# Nanobody mutations at the interface with a bacterial MoaD-related domain protein

The target was a bacterial molybdopterin cofactor biosynthesis MoaD-related C-terminal domain-containing protein.

Target sequence: MKRLELRNVPAKLIRGYLVSEFGGGEQPDGSVEGEGWVVRFEDGEPVRFGPHTVVPVLFVEIEGSEAGRATAFVIRRSLRGGG

Starting nanobody, numbered sequentially along the chain: QVQLQESGGGLVAAGGSLRLSCAASGNISSFDRLGWYRQAPGKERELVASILIGDIIIYADSVKGRFTISRDNAKNTVYLAMASLKPEDTAVYYCAADNFDNGTHNIFGADNYAYWGQGTQVTVSS

The predicted pose of the binder on its target:
Amino acid sequence: MKRLELRNVPAKLIRGYLVSEFGGGEQPDGSVEGEGWVVRFEDGEPVRFGPHTVVPVLFVEIEGSEAGRATAFVIRRSLRGGG
Amino acid sequence: QVQLQESGGGLVAAGGSLRLSCAASGNISSFDRLGWYRQAPGKERELVASILIGDIIIYADSVKGRFTISRDNAKNTVYLAMASLKPEDTAVYYCAADNFDNGTHNIFGADNYAYWGQGTQVTVSS
Repeated sequence: MKRLELRNVPAKLIRGYLVSEFGGGEQPDGSVEGEGWVVRFEDGEPVRFGPHTVVPVLFVEIEGSEAGRATAFVIRRSLRGGG
Repeated sequence: QVQLQESGGGLVAAGGSLRLSCAASGNISSFDRLGWYRQAPGKERELVASILIGDIIIYADSVKGRFTISRDNAKNTVYLAMASLKPEDTAVYYCAADNFDNGTHNIFGADNYAYWGQGTQVTVSS
């Protein structure tokens, strides 16, 4: 099982990419499953940088025989969040 | 159990170049993350450059355009080519490797790497 911490990346965005671009199907619990992989999302405590700066945190857990491919995809899309 | 050993550090004049090597005792192609980190006196260890799963490469903003990370899987070696060196680049440089499976991993951070080298000193004189 691989576990990433992403900052300023909403779960909805990554979930959408997994469904539209990586062959995933959204499950009732908000996870996304594809052939050989499962991606799960958990909101974390925001990180504070002084009194007025709060950064949202998202934990992403990835498992399965194809977890490596899914992890690379999640990282790539998280870096291109505007695209 | 993988051992990492850095080499290639030393004293160099500002504007100069240096290439660091990190020899691994195991198969580096199996890691999700291979990286170079540095720590200057009185500062925290910080990301310099890393190669992530899927051949995704990231650099710290302070080194973009000057440093290049690469690897040779056949030699189980990771490299850091450093050019246009500045006194601010003075630090101990560490090689690290990981599979995102030992805790929670921020790809820009130094936390939860499974393996670290001993470090090699780079000193840039003005």

All structures and outcomes described here were predicted computationally, and none was measured.

## 1. F100Q

In the nanobody's CDR3, Phe100 lay against target Lys2, Leu4, Thr71 and Ile75 and formed a backbone hydrogen bond with Arg3. Glutamine here ranked far lower than the starting design. The mutant could not be placed reliably on the target, suggesting that a polar amide cannot replace a ring bridging strand and helix.

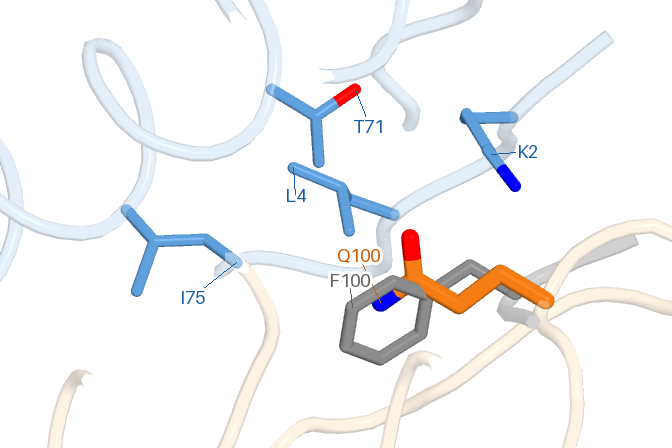
F100Q beside target Lys2, Leu4, Thr71 and Ile75, with the old side chain gray, the new one orange and target residues blue. Only one of the repeated predictions is pictured each time, with dashes for its possible hydrogen bonds; a bond that most other predictions lack is treated as absent in the text.

## 2. I53T

Ile53 of CDR2 rested on Gly68, Thr71 and Ala72 in the target helix. Its replacement by threonine was predicted to weaken binding. Thr53 kept the latter two contacts but lost Gly68, probably being too short and polar to cover this patch.

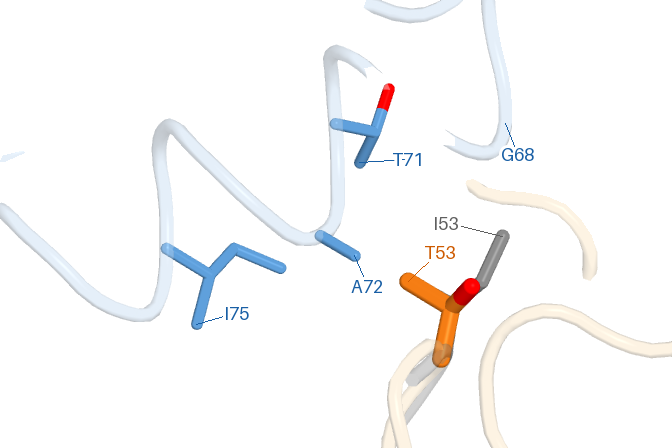
I53T with target Gly68, Thr71, Ala72 and Ile75.

## 3. H105W

His105 in CDR3 paired its backbone with target Arg3 and Glu5 and made another hydrogen bond to the Arg3 backbone. With tryptophan, the modelled interface deteriorated. The pairing survived, Trp105 reached target Leu4, and nanobody Asp101 gained a salt bridge to target Lys2. However, the additional Arg3 bond disappeared, as did the bond from nanobody Asn99 to Lys2, and these losses may have outweighed the gains.

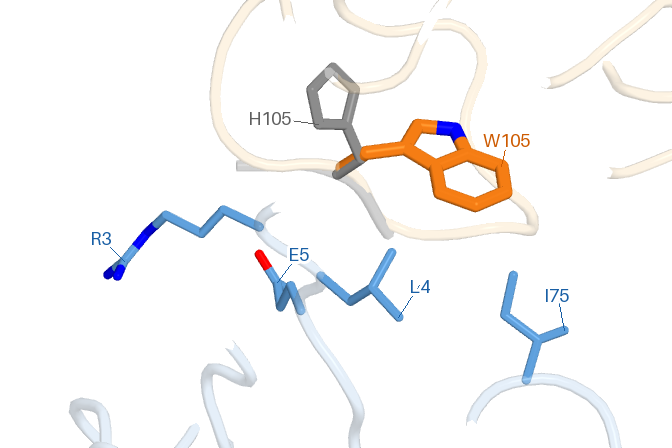
H105W with target Arg3, Leu4, Glu5 and Ile75.

## 4. F108W

Phe108 in CDR3 contacted Leu79, in a target loop. The tryptophan mutant was predicted to bind better and became the best design so far. Its partner was still Leu79, so no new contact explained the gain, although the larger ring may have buried more nonpolar surface.

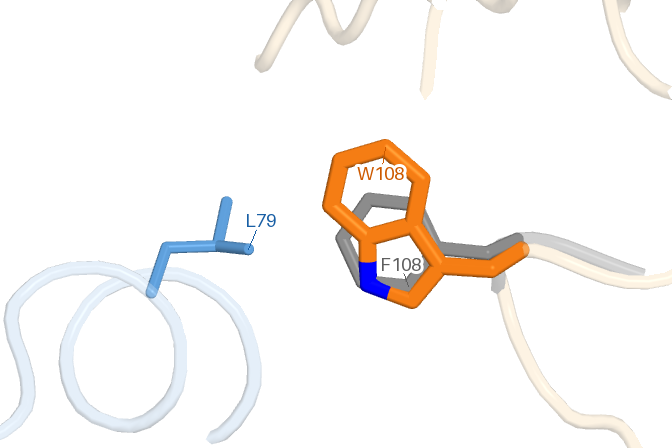
F108W with target Leu79.

## 5. I53L

Nanobody Ile53, which covered target Gly68, Thr71 and Ala72, was changed to its isomer leucine. Predicted affinity was far lower than for the best design so far. Leu53 lost Gly68, nanobody Gly54 lost its hydrogen bond to target Arg76, and nanobody Phe100 lost both its Arg3 bond and its Thr71 contact. The different branching apparently disturbed the seating of both loops.

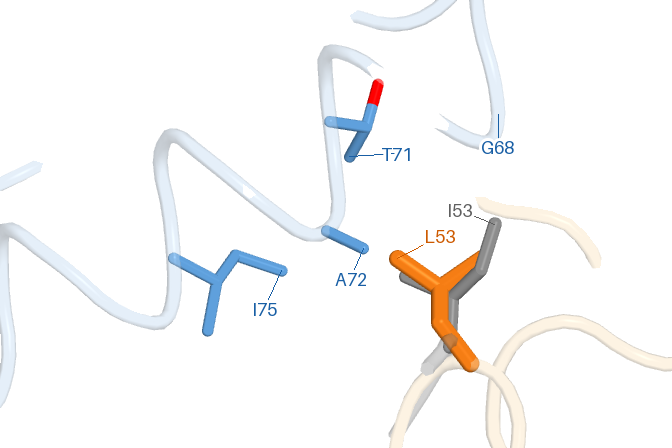
I53L with target Gly68, Thr71, Ala72 and Ile75.

## 6. N106S

Asn106 in CDR3 lay against target Glu5 and hydrogen-bonded to it. The serine mutant ranked lower. Ser106 only grazed Glu5, presumably because its shorter side chain could not preserve the bond.

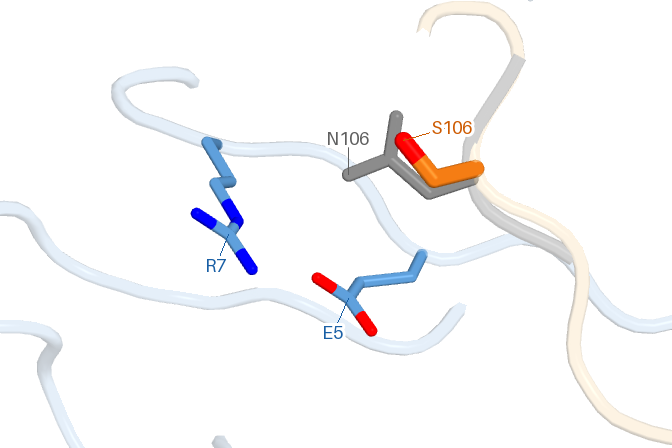
N106S with target Glu5 and Arg7.

## 7. I58V

In the best design so far, Ile58 of CDR2 packed against target Leu79. Valine was predicted to weaken binding. One carbon smaller, it scarcely reached Leu79, and the loss of hydrophobic contact was the likely cost.

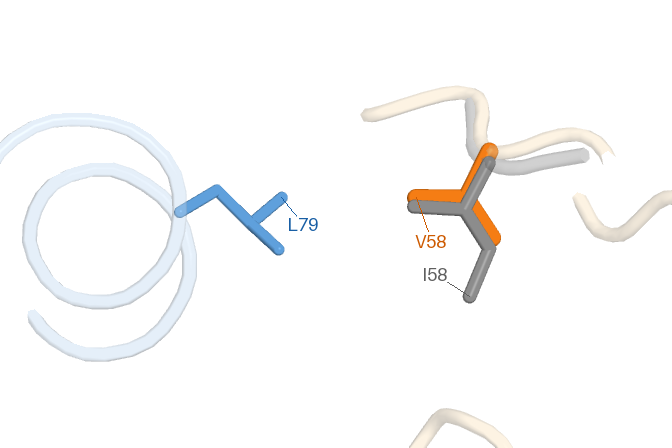
I58V with target Leu79.

## 8. D101E

Asp101 in CDR3 made only a glancing contact with target Met1. The modelled interface improved with glutamate, making F108W/D101E the best design so far. Glu101 formed a salt bridge with target Lys2, probably helped by its extra methylene, while nanobody Trp108 loosened its contact with target Leu79.

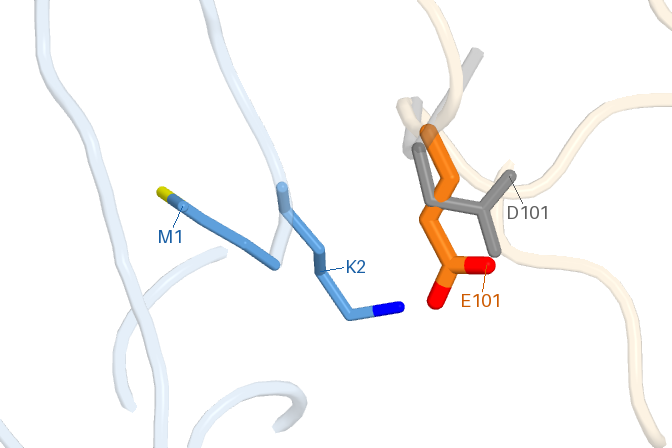
D101E with target Met1 and Lys2.

## 9. I56T

Ile56 of CDR2 sat on Ala72, Ile75 and Arg76 of the target helix. Threonine left predicted affinity essentially unchanged and was not carried forward. Thr56 merely brushed Arg76 and Leu79, which suggested that the isoleucine contributed less than its contacts implied.

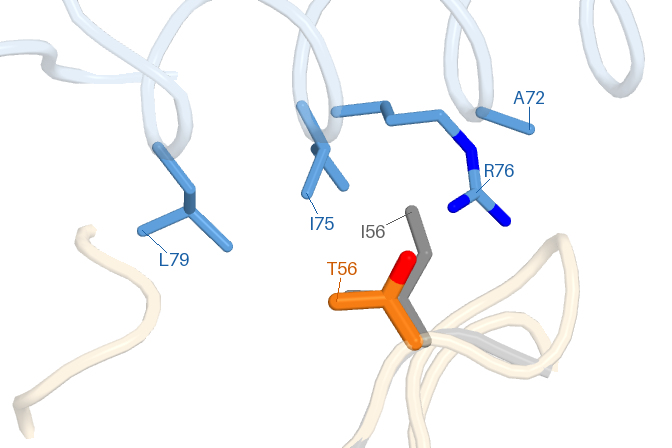
I56T with target Ala72, Ile75, Arg76 and Leu79.

## 10. I53L with F108W/D101E

Leucine was substituted again for nanobody Ile53, which still contacted target Gly68, Thr71 and Ala72. The mutant was predicted to bind worse than the best design so far. Gly68 was lost once more, and nanobody Trp108 replaced Ile107 against target Leu79. Every substitution at position 53 thus gave up Gly68, pointing to a requirement for isoleucine's shape.

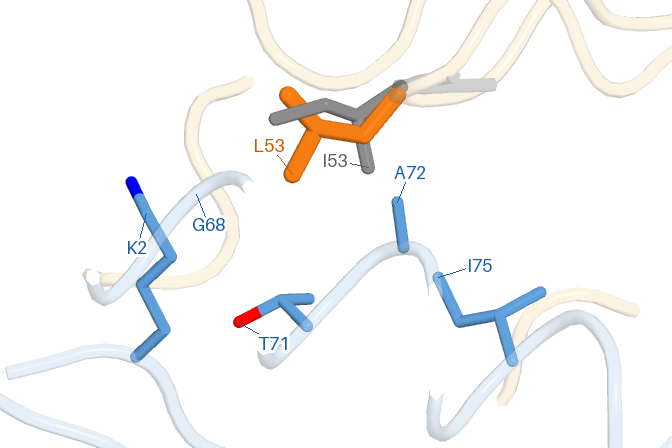
I53L with target Lys2, Gly68, Thr71, Ala72 and Ile75.

## 11. W108S

Nanobody Trp108, now only lightly touching target Leu79, was replaced by serine. The modelled interface deteriorated sharply. Ser108 had no persistent target contact, and nanobody Asn106 lost its hydrogen bond to target Glu5. The large ring may therefore have supported the conformation of CDR3.

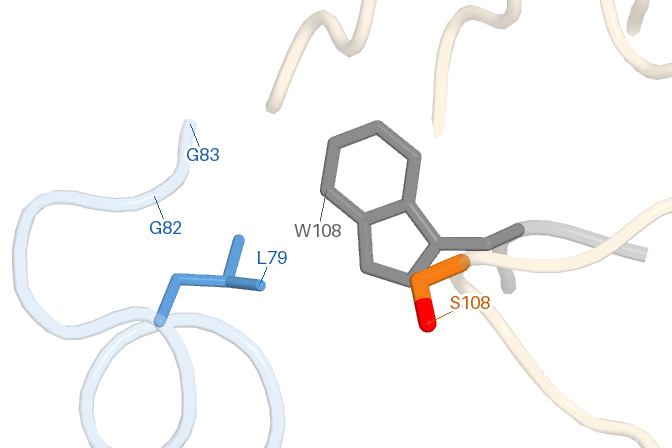
W108S with target Leu79, Gly82 and Gly83.

## 12. G103R

Gly103 in CDR3 had only marginal contact with target Arg3. Arginine at this position ranked far lower. Its own contact stayed marginal, but neighbouring Thr104 lost its hydrogen bond and packing with Arg3. Nanobody Phe100 also left target Thr71, although Ile58 regained target Leu79. Adding a side chain may have distorted the loop.

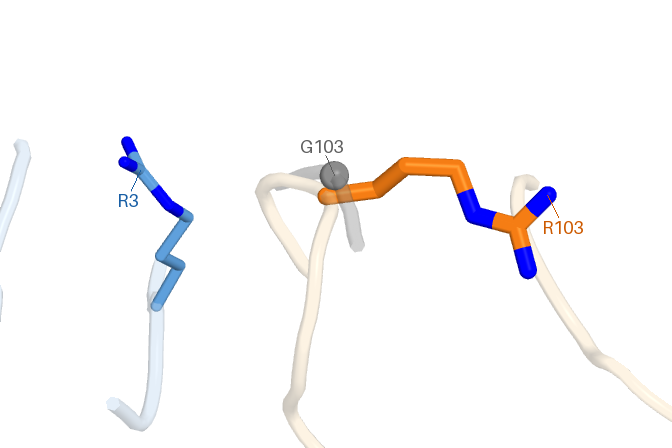
G103R with target Arg3.

## 13. G103D

Aspartate was next placed at nanobody Gly103, on the fringe of target Arg3. Predicted affinity was lower. Despite the complementary charge, no salt bridge formed. Nanobody Asn99 lost its bond to target Lys2, and Trp108 took over from Ile107 at target Leu79. Since both charges fared poorly, the loop probably depended on glycine's backbone freedom.

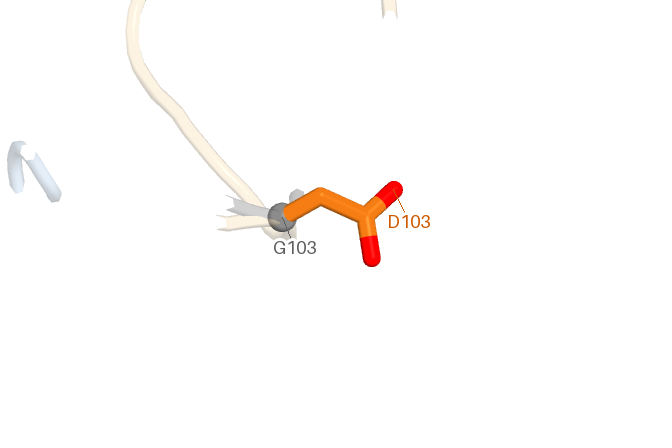
G103D, with no target residue near enough to be drawn.

## 14. W108H

Histidine replaced nanobody Trp108 at its light contact with target Leu79. This mutation was predicted to weaken binding. His108 touched Leu79 just as lightly, and nanobody Leu52 gained contact with target Ile75, so the contacts did not explain the decline. Together with the phenylalanine and serine results, it suggested a preference for a large, mostly nonpolar ring.

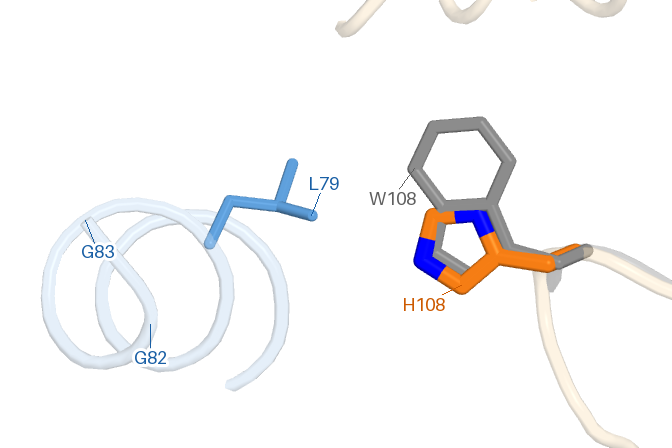
W108H with target Leu79, Gly82 and Gly83.

## 15. G54F

Gly54 of CDR2 hydrogen-bonded through its backbone to target Arg76. The phenylalanine mutant was predicted to bind worse. It kept that bond and added packing on target Gly68, Arg69 and Ala72, while nanobody Ile58 and Trp108 closed on Leu79. However, nanobody Asp32 lost its packing on target Lys2, Asn99 its bond to Lys2, and Ile53 its contact with Thr71. The ring seemed to shift the nanobody at the expense of established interactions.

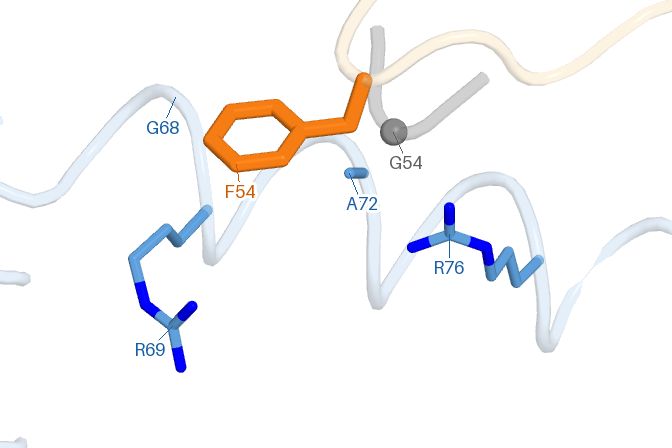
G54F with target Gly68, Arg69, Ala72 and Arg76.

## 16. G103H

Nanobody Gly103, barely within reach of target Arg3, was mutated to histidine. The mutant ranked far lower than the best design so far. His103 remained peripheral, and the only change was that nanobody Trp108 regained packing on target Leu79. The contacts offered no explanation, but the outcome again fitted a need for glycine.

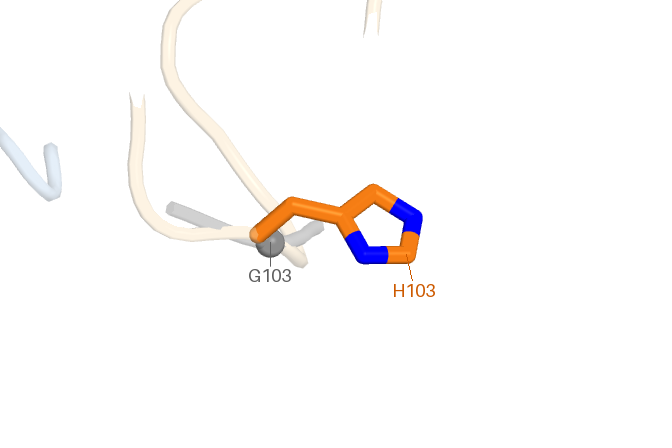
G103H, with no target residue close enough to be shown.

## The final design and the target's preferences

The best design overall was F108W/D101E, which ranked higher than the starting nanobody and had a confidently predicted interface.

Final sequence: QVQLQESGGGLVAAGGSLRLSCAASGNISSFDRLGWYRQAPGKERELVASILIGDIIIYADSVKGRFTISRDNAKNTVYLAMASLKPEDTAVYYCAADNFENGTHNIWGADNYAYWGQGTQVTVSS

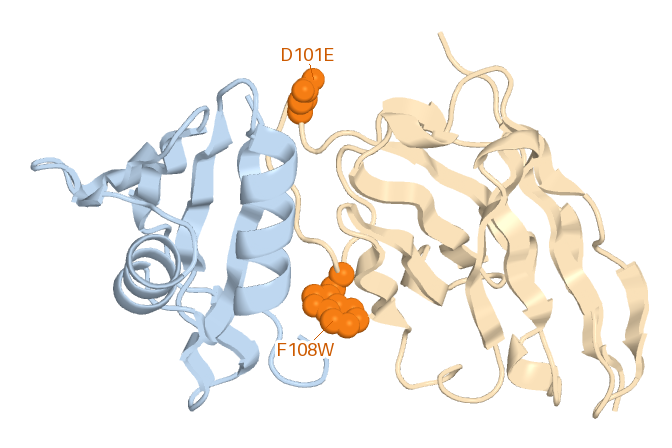
The final complex, with the target pale blue, the nanobody pale orange and the side chains that differ from the start as orange spheres.

The predictions favored a nanobody that gripped the target's N-terminal strand and its helix together. Nanobody Phe100 linked the two with an aromatic ring, and Ile53 fitted the helix at Gly68 better than threonine or leucine did. Along the strand, polar partners were preferred: Glu101 for target Lys2, His105 for the Arg3 and Glu5 backbone, and Asn106 for Glu5. Nanobody Asp32, Asn99, Thr104 and Ile107 also contributed contacts but were never varied.

Near target Leu79, the predictions favored hydrophobic bulk, with tryptophan at nanobody position 108 and isoleucine over valine at 58, even though neither packed firmly in the final model. Position 56 tolerated threonine. The changes to avoid were polar replacements at 100 and 108, shortening at 106, tryptophan at 105, and the side chains tried in place of Gly54 and Gly103. Extra contacts brought no predicted benefit when they came at the cost of hydrogen bonds to the target strand.